# Designing a minibinder for an Enterococcus Clp N-terminal domain protein

The target is a Clp protease N-terminal domain-containing protein from Enterococcus, and the sequence used may represent just one domain of it.

Target sequence: MNIEKMTTTLQEAIAEAQQIAVTRKHQDIDIAHVWKIFLQPNHFGRNFYTDAGLDVESFEHEIDRLLDEYPVVSGGNVQYGQNLSQNFFRLLNEADQIRESFGDEFLSTEVVILALMKLKNYPLTVYLNKNGLSKKELRKNIEEMRGGERVTSQNQE

Starting minibinder, 66 residues: QLSRPSRFSERFLRFLYRYLKRQPEMTEAEKRAFFKNFLNLFPGPDEPPYTDEEADALYDRFKRAQ

Here is the predicted structure of the unmutated complex.
């Protein structure tokens, strides 16, 4: 997935997620770093999950728990936030397939959110399923939110 | 200084510069490294990674525009 095929909003979220990895001394940018950004008060993801019936404060706690479990690496030569984790790479591949199924030209935040549900063994996916959210329900919510619109502009969100 | 079009929109590059400017704990060298690293997170199959010179030229464009 090429970065220029992402909406500007998604590019911005990934940049902020990279800074979380740098601040926490994590070598990789992982799904939890991105979801930490998605759930900030001014971001689409917080409202999306709230409207889906999720206790977002509890979900943030689970995300923080995962971030606290990532390896912290110290040393003068260590480079932080310079790689994507395998999980994040897999997420983006799933999201690109979902993007095609929506007929979107650009990868959007809501499609990335939906793609998480394809990673069935990932801890946040397991958490969401246990809290009553399914891929089918989230896709339906996205379709209702869009009212038939497709993402055809990089700045559309 | 740039021999190729940027893969990133002007809007995004301006966002990234301004975001980094608001990070008081980062030195200028750290901000430039972050900027370059982000541009290179998703290398294109037919394009080489941005060099230090290319990334700095993009960064400096938005620094001067203030």
């Amino acid at each position: 997935m090429n970065i220029e095929k992402m909406t500007t909003t998604l590019q911005e979220a990934i940049a902020e997620a990279q800074q979380i990895a740098v601040t926490r001394k994590h070598q990789d940018i992982d799904i939890a770093h991105v979801w930490k950004i998605f759930l900030q008060p001014n971001h689409f993801g917080r409202n999306f999950y709230t409207d889906a019936g999720l206790d977002v404060e509890s979900f943030e706690h689970e995300i923080d728990r995962l971030l606290d479990e990532y390896p912290v690496v110290s040393g003068g030569n260590v480079q932080y936030g310079q790689n994507l984790s395998q999980n994040f790479f897999r997420l983006l591949n799933e999201a690109d397939q979902i993007r095609e199924s929506f007929g979107d030209e650009f990868l959007s935040t809501e499609v990335v959110i939906l793609a998480l549900m394809k990673l069935k063994n990932y801890p946040l996916t397991v958490y969401l399923n246990k809290n009553g959210l399914s891929k089918k329900e989230l896709r339906k919510n996205i379709e209702e939110m869009r009212g038939g619109e497709r993402v055809t502009s990089q700045n559309q969100e | 200084q740039l021999s190729r079009p940027s893969r990133f929109s002007e809007r995004f590059l301006r966002f990234l510069y301004r975001y980094l400017k608001r990070q008081p704990e980062m030195t200028e060298a750290e901000k430039r490294a972050f900027f370059k690293n982000f541009l290179n997170l998703f290398p294109g199959p037919d394009e080489p990674p941005y060099t230090d010179e290319e990334a700095d030229a993009l960064y400096d464009r938005f620094k001067r525009a203030q």

The site centers on a helical stretch of the target from Thr8 to Val22. It also takes in the N-terminal residues, Ile29, the loop from Gly81 to Leu84, Leu92, and Gln154 and Asn155 near the C-terminus.

Every structure here, and every gain, loss or neutral effect, is a computational estimate, not a measurement. Each round makes substitutions in the best design so far, called the parent, and compares the result with it.

## The binder's N-terminal loop and first helix

Problem 1. The binder's Gln1 has no steady contact with the target. Would you expect Q1M to help the binder engage?

Solution. No, it is predicted to hinder engagement, and the parent stays. Met1 makes no steady contact either, so the contacts do not explain the decline.

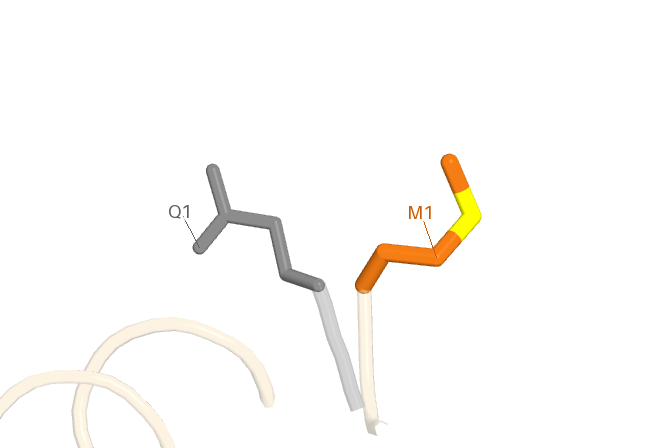
Q1M, with no target residue near enough to draw; in the close-ups, old side chains are gray, new ones orange and target residues blue. Each close-up shows one of several predicted models, with close polar atoms joined by dashes; the text counts only contacts that most of the models share.

Problem 2. The binder's loop residue Arg7 forms a salt bridge with the target's Glu4, and its Met26 grazes the target's Gln19. What is the effect of R7Q/M26L on binding?

Solution. Negative, and strongly so in the prediction. The variant has no reliable bound pose and is dropped. Neutral glutamine cannot form a salt bridge, which is a plausible cause, but M26L may also contribute.

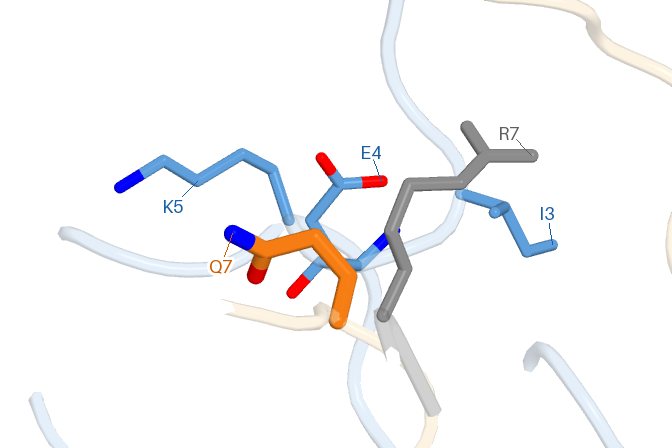
R7Q, overlaid on the parent's pose, with the target's Ile3, Glu4 and Lys5.

Problem 3. Phe15, in the binder's first helix, packs against the target's Glu12 and Glu16. Would you expect F15Y to loosen the binder's hold?

Solution. No, it is predicted to tighten it, and this variant becomes the parent. Tyr15 still rests on Glu12 and now hydrogen-bonds to Glu16, although the binder's Arg11 stops packing on the target's Thr8. Keeping the ring while offering a hydroxyl to a carboxylate probably accounts for the gain.

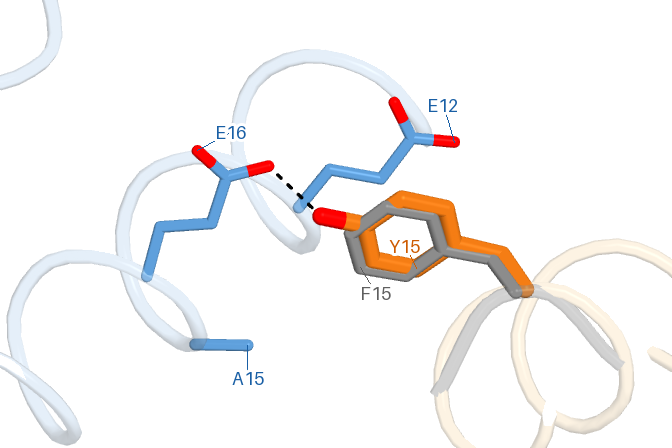
F15Y beside the target's Glu12, Ala15 and Glu16.

## The loop after the second helix, and the first helix

Problem 4. The binder's loop residue Pro43 has no steady target contact. Would you expect P43V to help engagement?

Solution. No, the prediction is much worse, and the parent stays. Val43 finds no steady contact, and the binder's Arg11 even gains a hydrogen bond to the target's Asn155. The contacts do not account for the loss, but proline restricts the backbone and may help position the binder's neighboring Phe42.

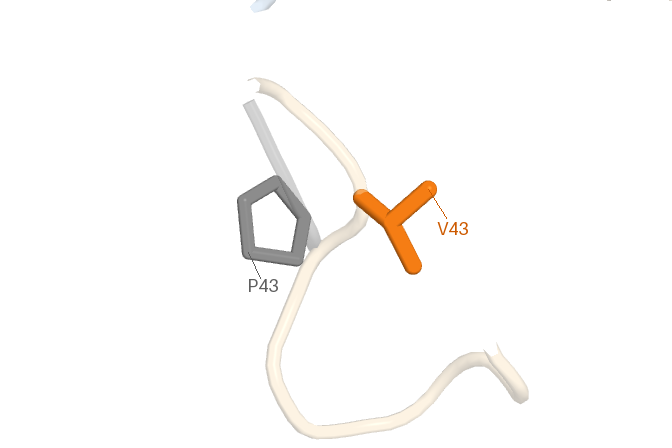
P43V, with no target residue within drawing range.

Problem 5. Gly44, next along the binder's loop, also lacks a steady target contact. How does G44D affect binding?

Solution. Positively, by prediction, so Asp44 is carried forward. It lies near the target's Glu4, and since like charges repel, this does not explain the gain. Replacing flexible glycine might steady the loop.

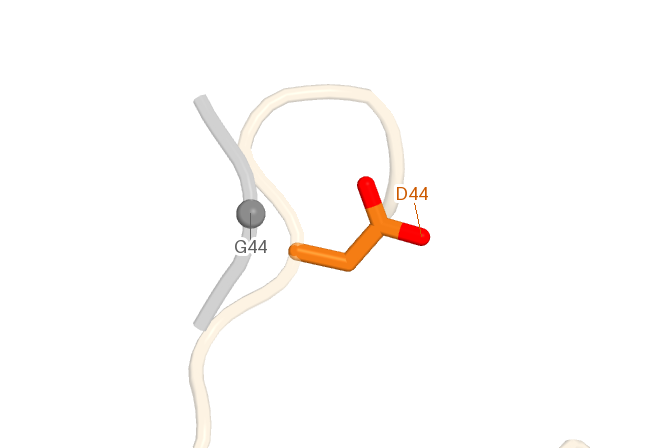
G44D, shown without target residues because none is close enough to draw.

Problem 6. Leu16, in the binder's first helix, only brushes the target's Ala15. Would you expect L16M to loosen the hold?

Solution. Yes, the predicted hold loosens greatly, so Leu16 stays. Met16 does pack against Ala15, showing that added contact need not mean a better design. Branched leucine may support the binder's own fold better than flexible methionine.

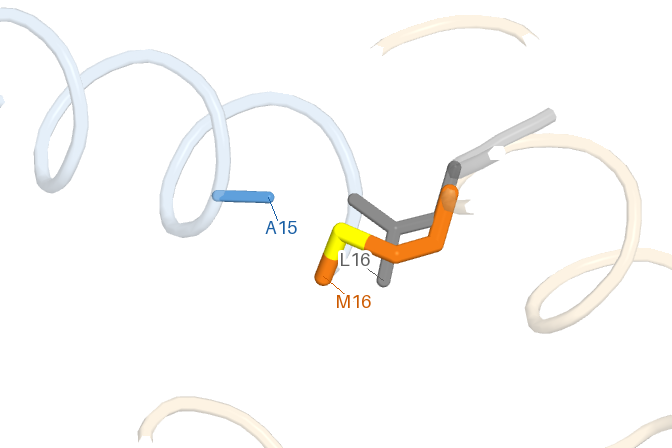
L16M next to the target's Ala15.

Problem 7. The binder's loop residue Pro48 makes no steady target contact. Would you expect P48A to help engagement?

Solution. No, predicted engagement is about the same, and the parent is kept. Ala48 also stays clear of the target. Proline's rigidity seems to matter less here than at position 43.

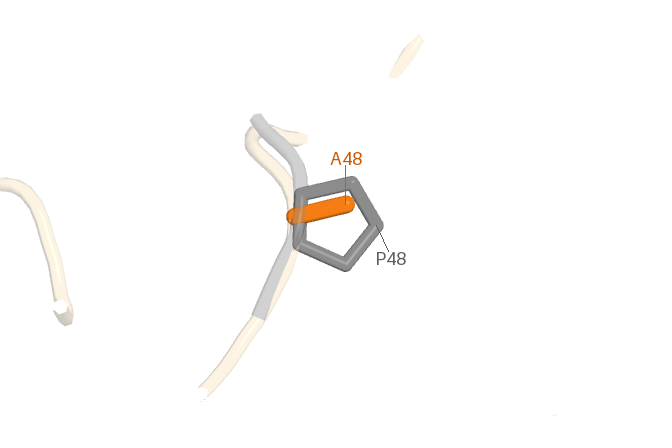
P48A, with no target residue near enough to show.

Problem 8. The binder's Tyr15 packs on the target's Glu12 and Glu16 and hydrogen-bonds to the latter, while its loop residue Glu47 has no steady contact. What is the verdict on Y15F/E47Y?

Solution. Positive, in the prediction, and both substitutions enter the new parent. Phe15 packs on both glutamates without the hydrogen bond, and Tyr47 makes no steady contact, so the contacts leave the gain unexplained. Neither substitution is tested alone in this parent, and neither can take the credit. The hydroxyl that seemed useful in round 3 is apparently not essential.

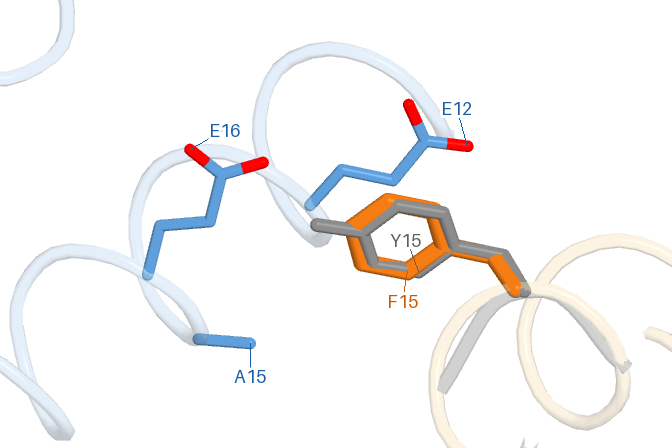
Y15F with the target's Glu12, Ala15 and Glu16.

## Around the target's N-terminus and Leu84

Problem 9. The binder's Arg11, in the first helix, packs on the target's Asn155. Its loop residue Phe42 sits among the target's Ile3, Met6, Ile14, Leu84 and Leu92. Would you expect R11K/F42A to loosen the hold?

Solution. Yes, the predicted loss is large, and the parent stays. No dependable pose emerges. Lysine keeps the positive charge, whereas alanine would leave a hydrophobic pocket largely empty. That makes F42A the likelier cause, though the pair cannot be separated.

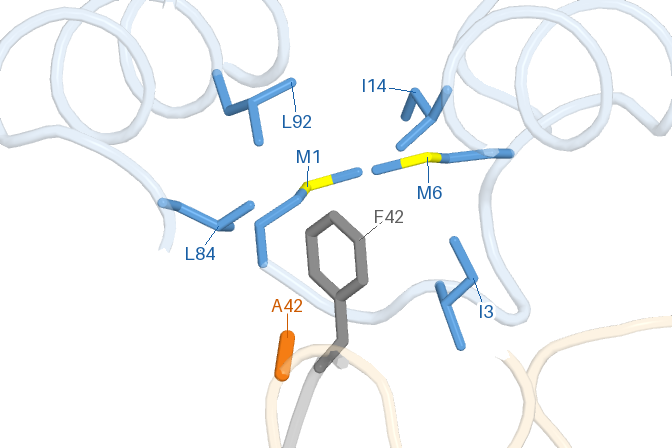
F42A, overlaid on the parent's pose, with the target's Met1, Ile3, Met6, Ile14, Leu84 and Leu92.

Problem 10. The binder's Asp44 lies near the like-charged Glu4 of the target. Would you expect D44P to help engagement?

Solution. No, it is predicted to hinder it badly, so Asp44 remains. Pro44 packs on Glu4, and the binder's Phe38 picks up the target's Ile3. However, Phe38 loses the target's Gln18, Arg11 loses Asn155, and Leu41 loses Ile29. Proline may force a loop shape that shifts the interface, suggesting that backbone geometry matters more here than charge.

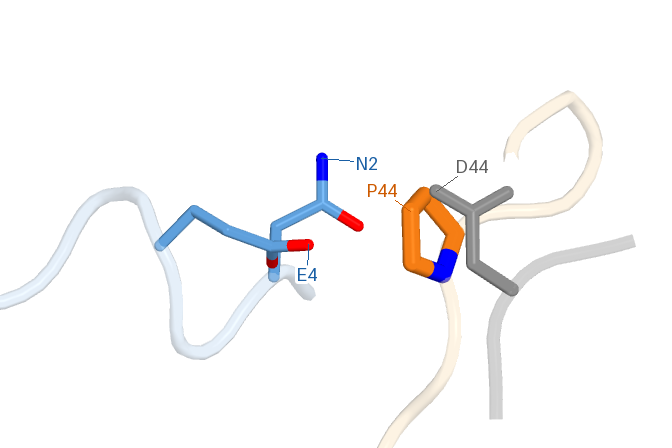
D44P near the target's Asn2 and Glu4.

Problem 11. Tyr19, in the binder's first helix, lies against the target's Glu16 and Gln19. The binder's loop residue Leu41 packs on the target's Ile29, Gln82 and Leu84. What does Y19N/L41R do to binding?

Solution. The predicted effect is negative, and severely so. The variant cannot be placed with confidence and is dropped. Asparagine removes a broad ring, and arginine brings charge to a partly hydrophobic patch; either or both could be responsible.

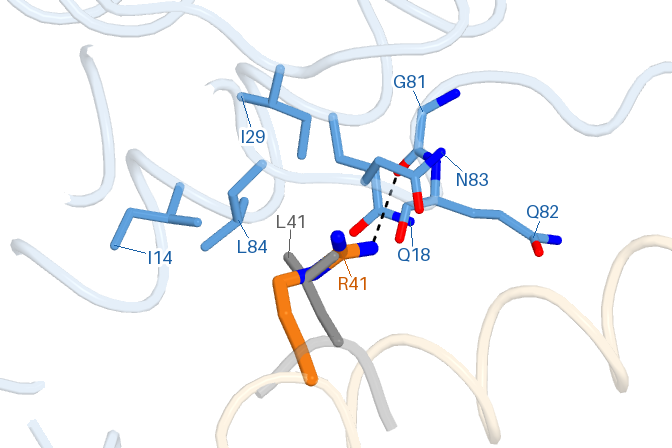
L41R with the target's Ile14, Gln18, Ile29 and Gly81 through Leu84.

## Aromatic residues in and before the first helix

Problem 12. Phe12, in the binder's first helix, packs against the target's Gln11 and Glu12. Would you expect F12R to loosen the hold?

Solution. Yes, the predicted hold is far weaker, and Phe12 stays. No reliable pose is found. Arginine might seem a natural partner for Glu12, but this position probably needs a flat nonpolar surface against the carbon portions of the target's side chains.

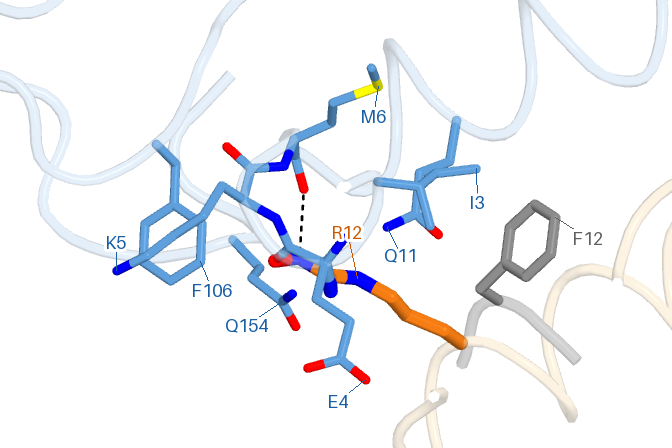
F12R with target residues including Ile3, Glu4, Met6 and Gln11.

Problem 13. The binder's Phe15 rests on the target's Glu12 and Glu16. Would you expect F15L to help engagement?

Solution. No, it should hinder engagement greatly, by prediction, and the parent stays. The model settles on no convincing complex. Both phenylalanine and tyrosine serve here, so an aromatic ring seems to provide coverage that the smaller leucine cannot.

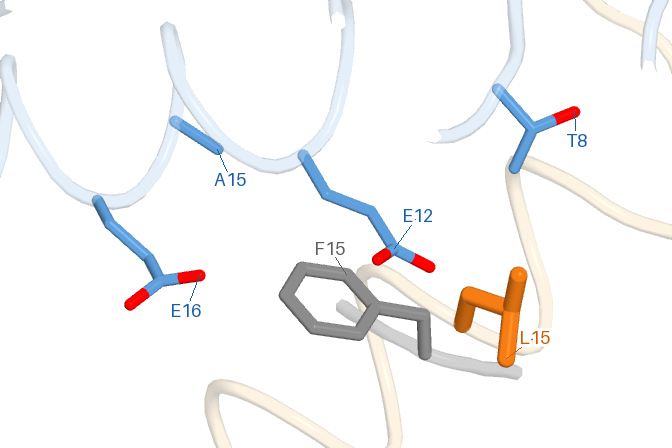
F15L with the target's Thr8, Glu12, Ala15 and Glu16.

Problem 14. The binder's loop residue Phe8 packs on the target's Ile3. What is the effect of F8H?

Solution. Negative, with a large predicted drop, so Phe8 is retained. The variant's placement is uncertain. Histidine is aromatic too, but it is smaller and more polar, and probably a poor partner for isoleucine.

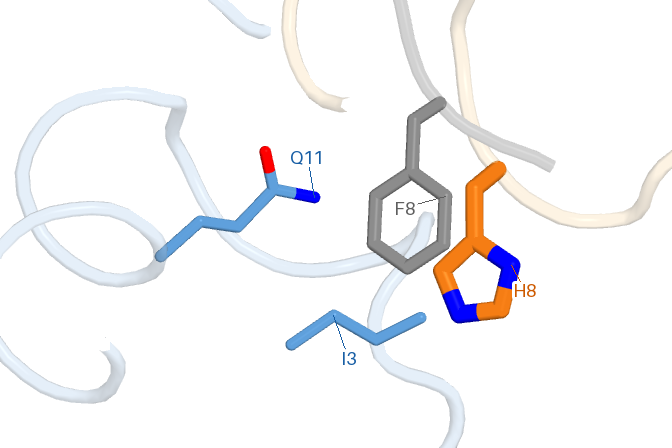
F8H beside the target's Ile3 and Gln11.

## The second helix and the residues just beyond it

Problem 15. Phe38, in the binder's second helix, packs on the target's Ile14, Ala15 and Gln18. Would you expect F38S to loosen the hold?

Solution. No, the predicted hold is about unchanged, and the parent is kept. Ser38 gives up that packing and hydrogen-bonds to Gln18, while the binder's Arg11 loses contact with the target's Asn155. The new bond may offset the missing ring.

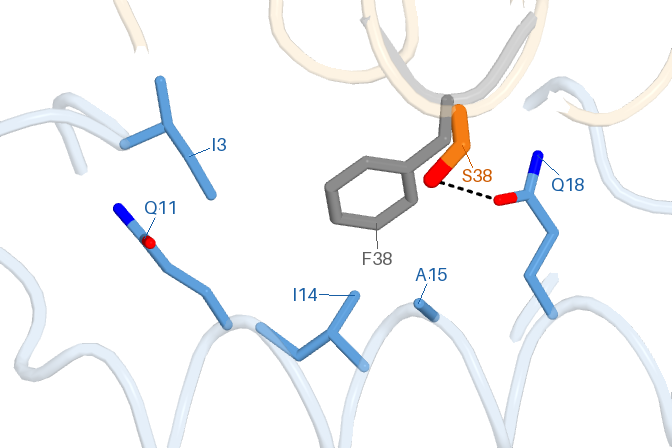
F38S with the target's Ile3, Gln11, Ile14, Ala15 and Gln18.

Problem 16. The binder's Leu41 contacts the target's Ile29, Gln82 and Leu84. Would you expect L41V to help engagement?

Solution. No, predicted engagement is much poorer, and Leu41 stays. Val41 keeps Ile29 and Gln82 but touches Asn83 in place of Leu84. The shorter side chain probably cannot reach far enough into the hydrophobic patch.

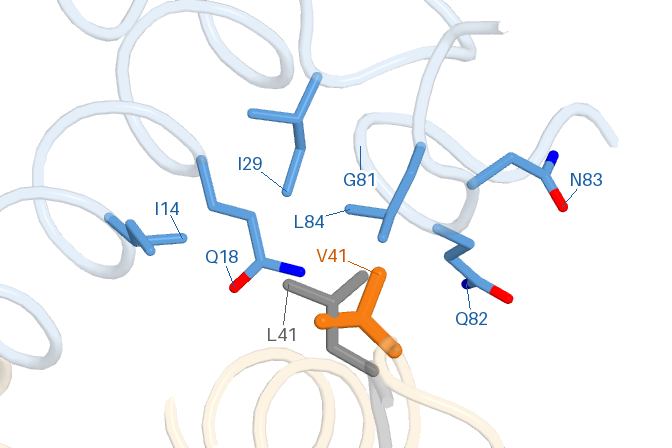
L41V with the target's Ile14, Gln18, Ile29 and Gly81 through Leu84.

Problem 17. The binder's Phe42 nestles among the target's Ile3, Met6, Ile14, Leu84 and Leu92. What is the effect of F42E?

Solution. Negative, by a wide predicted margin, and the parent stays. No trustworthy pose results. Burying a carboxylate among nonpolar side chains is costly, and together with round 9 this suggests that the pocket needs a large hydrophobic occupant.

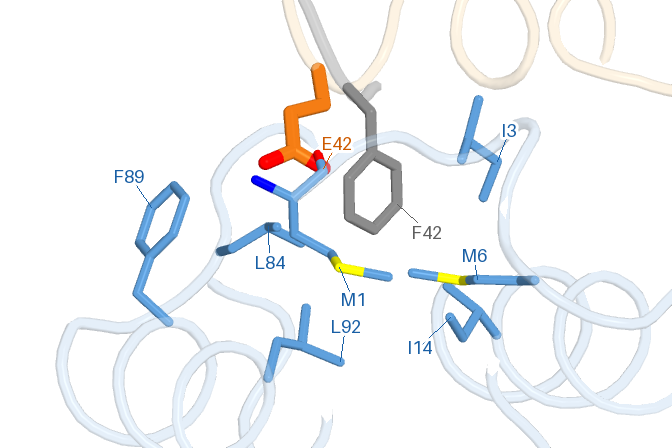
F42E, overlaid on the parent's pose, with target residues including Ile3, Met6, Ile14, Leu84 and Leu92.

## Arginines facing the target's termini

Problem 18. The binder's Arg7 packs on the target's Glu4 and forms a salt bridge with it, and its Arg11 packs on the target's Asn155. Would you expect R7E/R11E to loosen the hold?

Solution. Yes, it is predicted to loosen sharply, and the variant is dropped. It has no reliable pose. The new glutamates would lie near the target's Glu4 and Glu12, so repulsion is a likely reason, though neither reversal is tested alone.

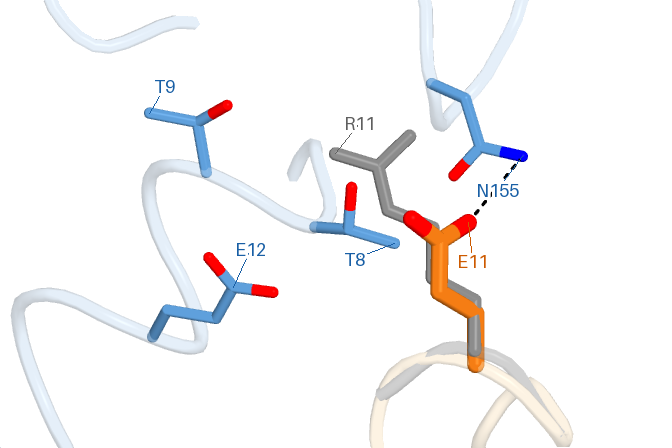
R11E with the target's Thr8, Thr9, Glu12 and Asn155.

## What the target wants from a binder

The best design comes from round 8. It differs from the start by G44D/E47Y, with position 15 back at phenylalanine. It is predicted to be far better than the start, and its interface is modelled with confidence.

Final sequence: QLSRPSRFSERFLRFLYRYLKRQPEMTEAEKRAFFKNFLNLFPDPDYPPYTDEEADALYDRFKRAQ

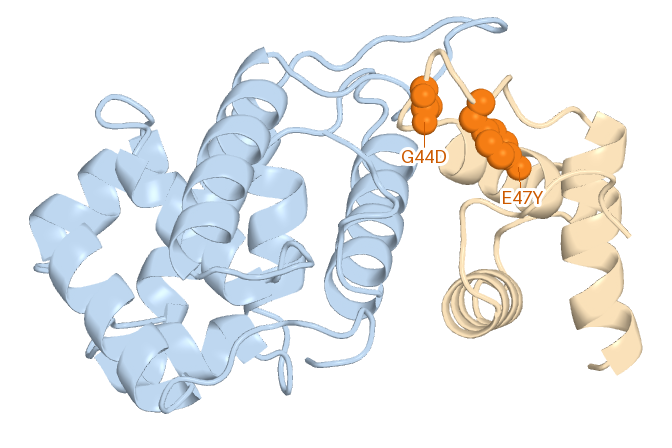
The final complex, with the target pale blue, the binder pale orange and side chains that differ from the start as orange spheres.

The predictions favor large nonpolar side chains on the target's hydrophobic surface: the binder's Phe42 in the pocket lined by Ile3, Met6, Ile14, Leu84 and Leu92, its Leu41 reaching Ile29 and Leu84, and its Phe8 on Ile3. Against the target's helix they favor aromatic rings, with phenylalanine at binder position 12 and phenylalanine or tyrosine at 15. Position 38 is more forgiving and accepts a hydrogen-bonding serine.

The binder's Arg7, paired with the target's Glu4, appears worth keeping, as do its Arg11 and Tyr19, though these are only changed alongside other residues. Its Phe34 and Asn37 also contact the target but are untested.

Residues with little direct contact matter too: the predictions favor the binder's Gln1, Leu16, Pro43 and Asp44 over the alternatives tried. They argue against shrinking or charging the hydrophobic anchors, making both arginines acidic, and placing proline at position 44.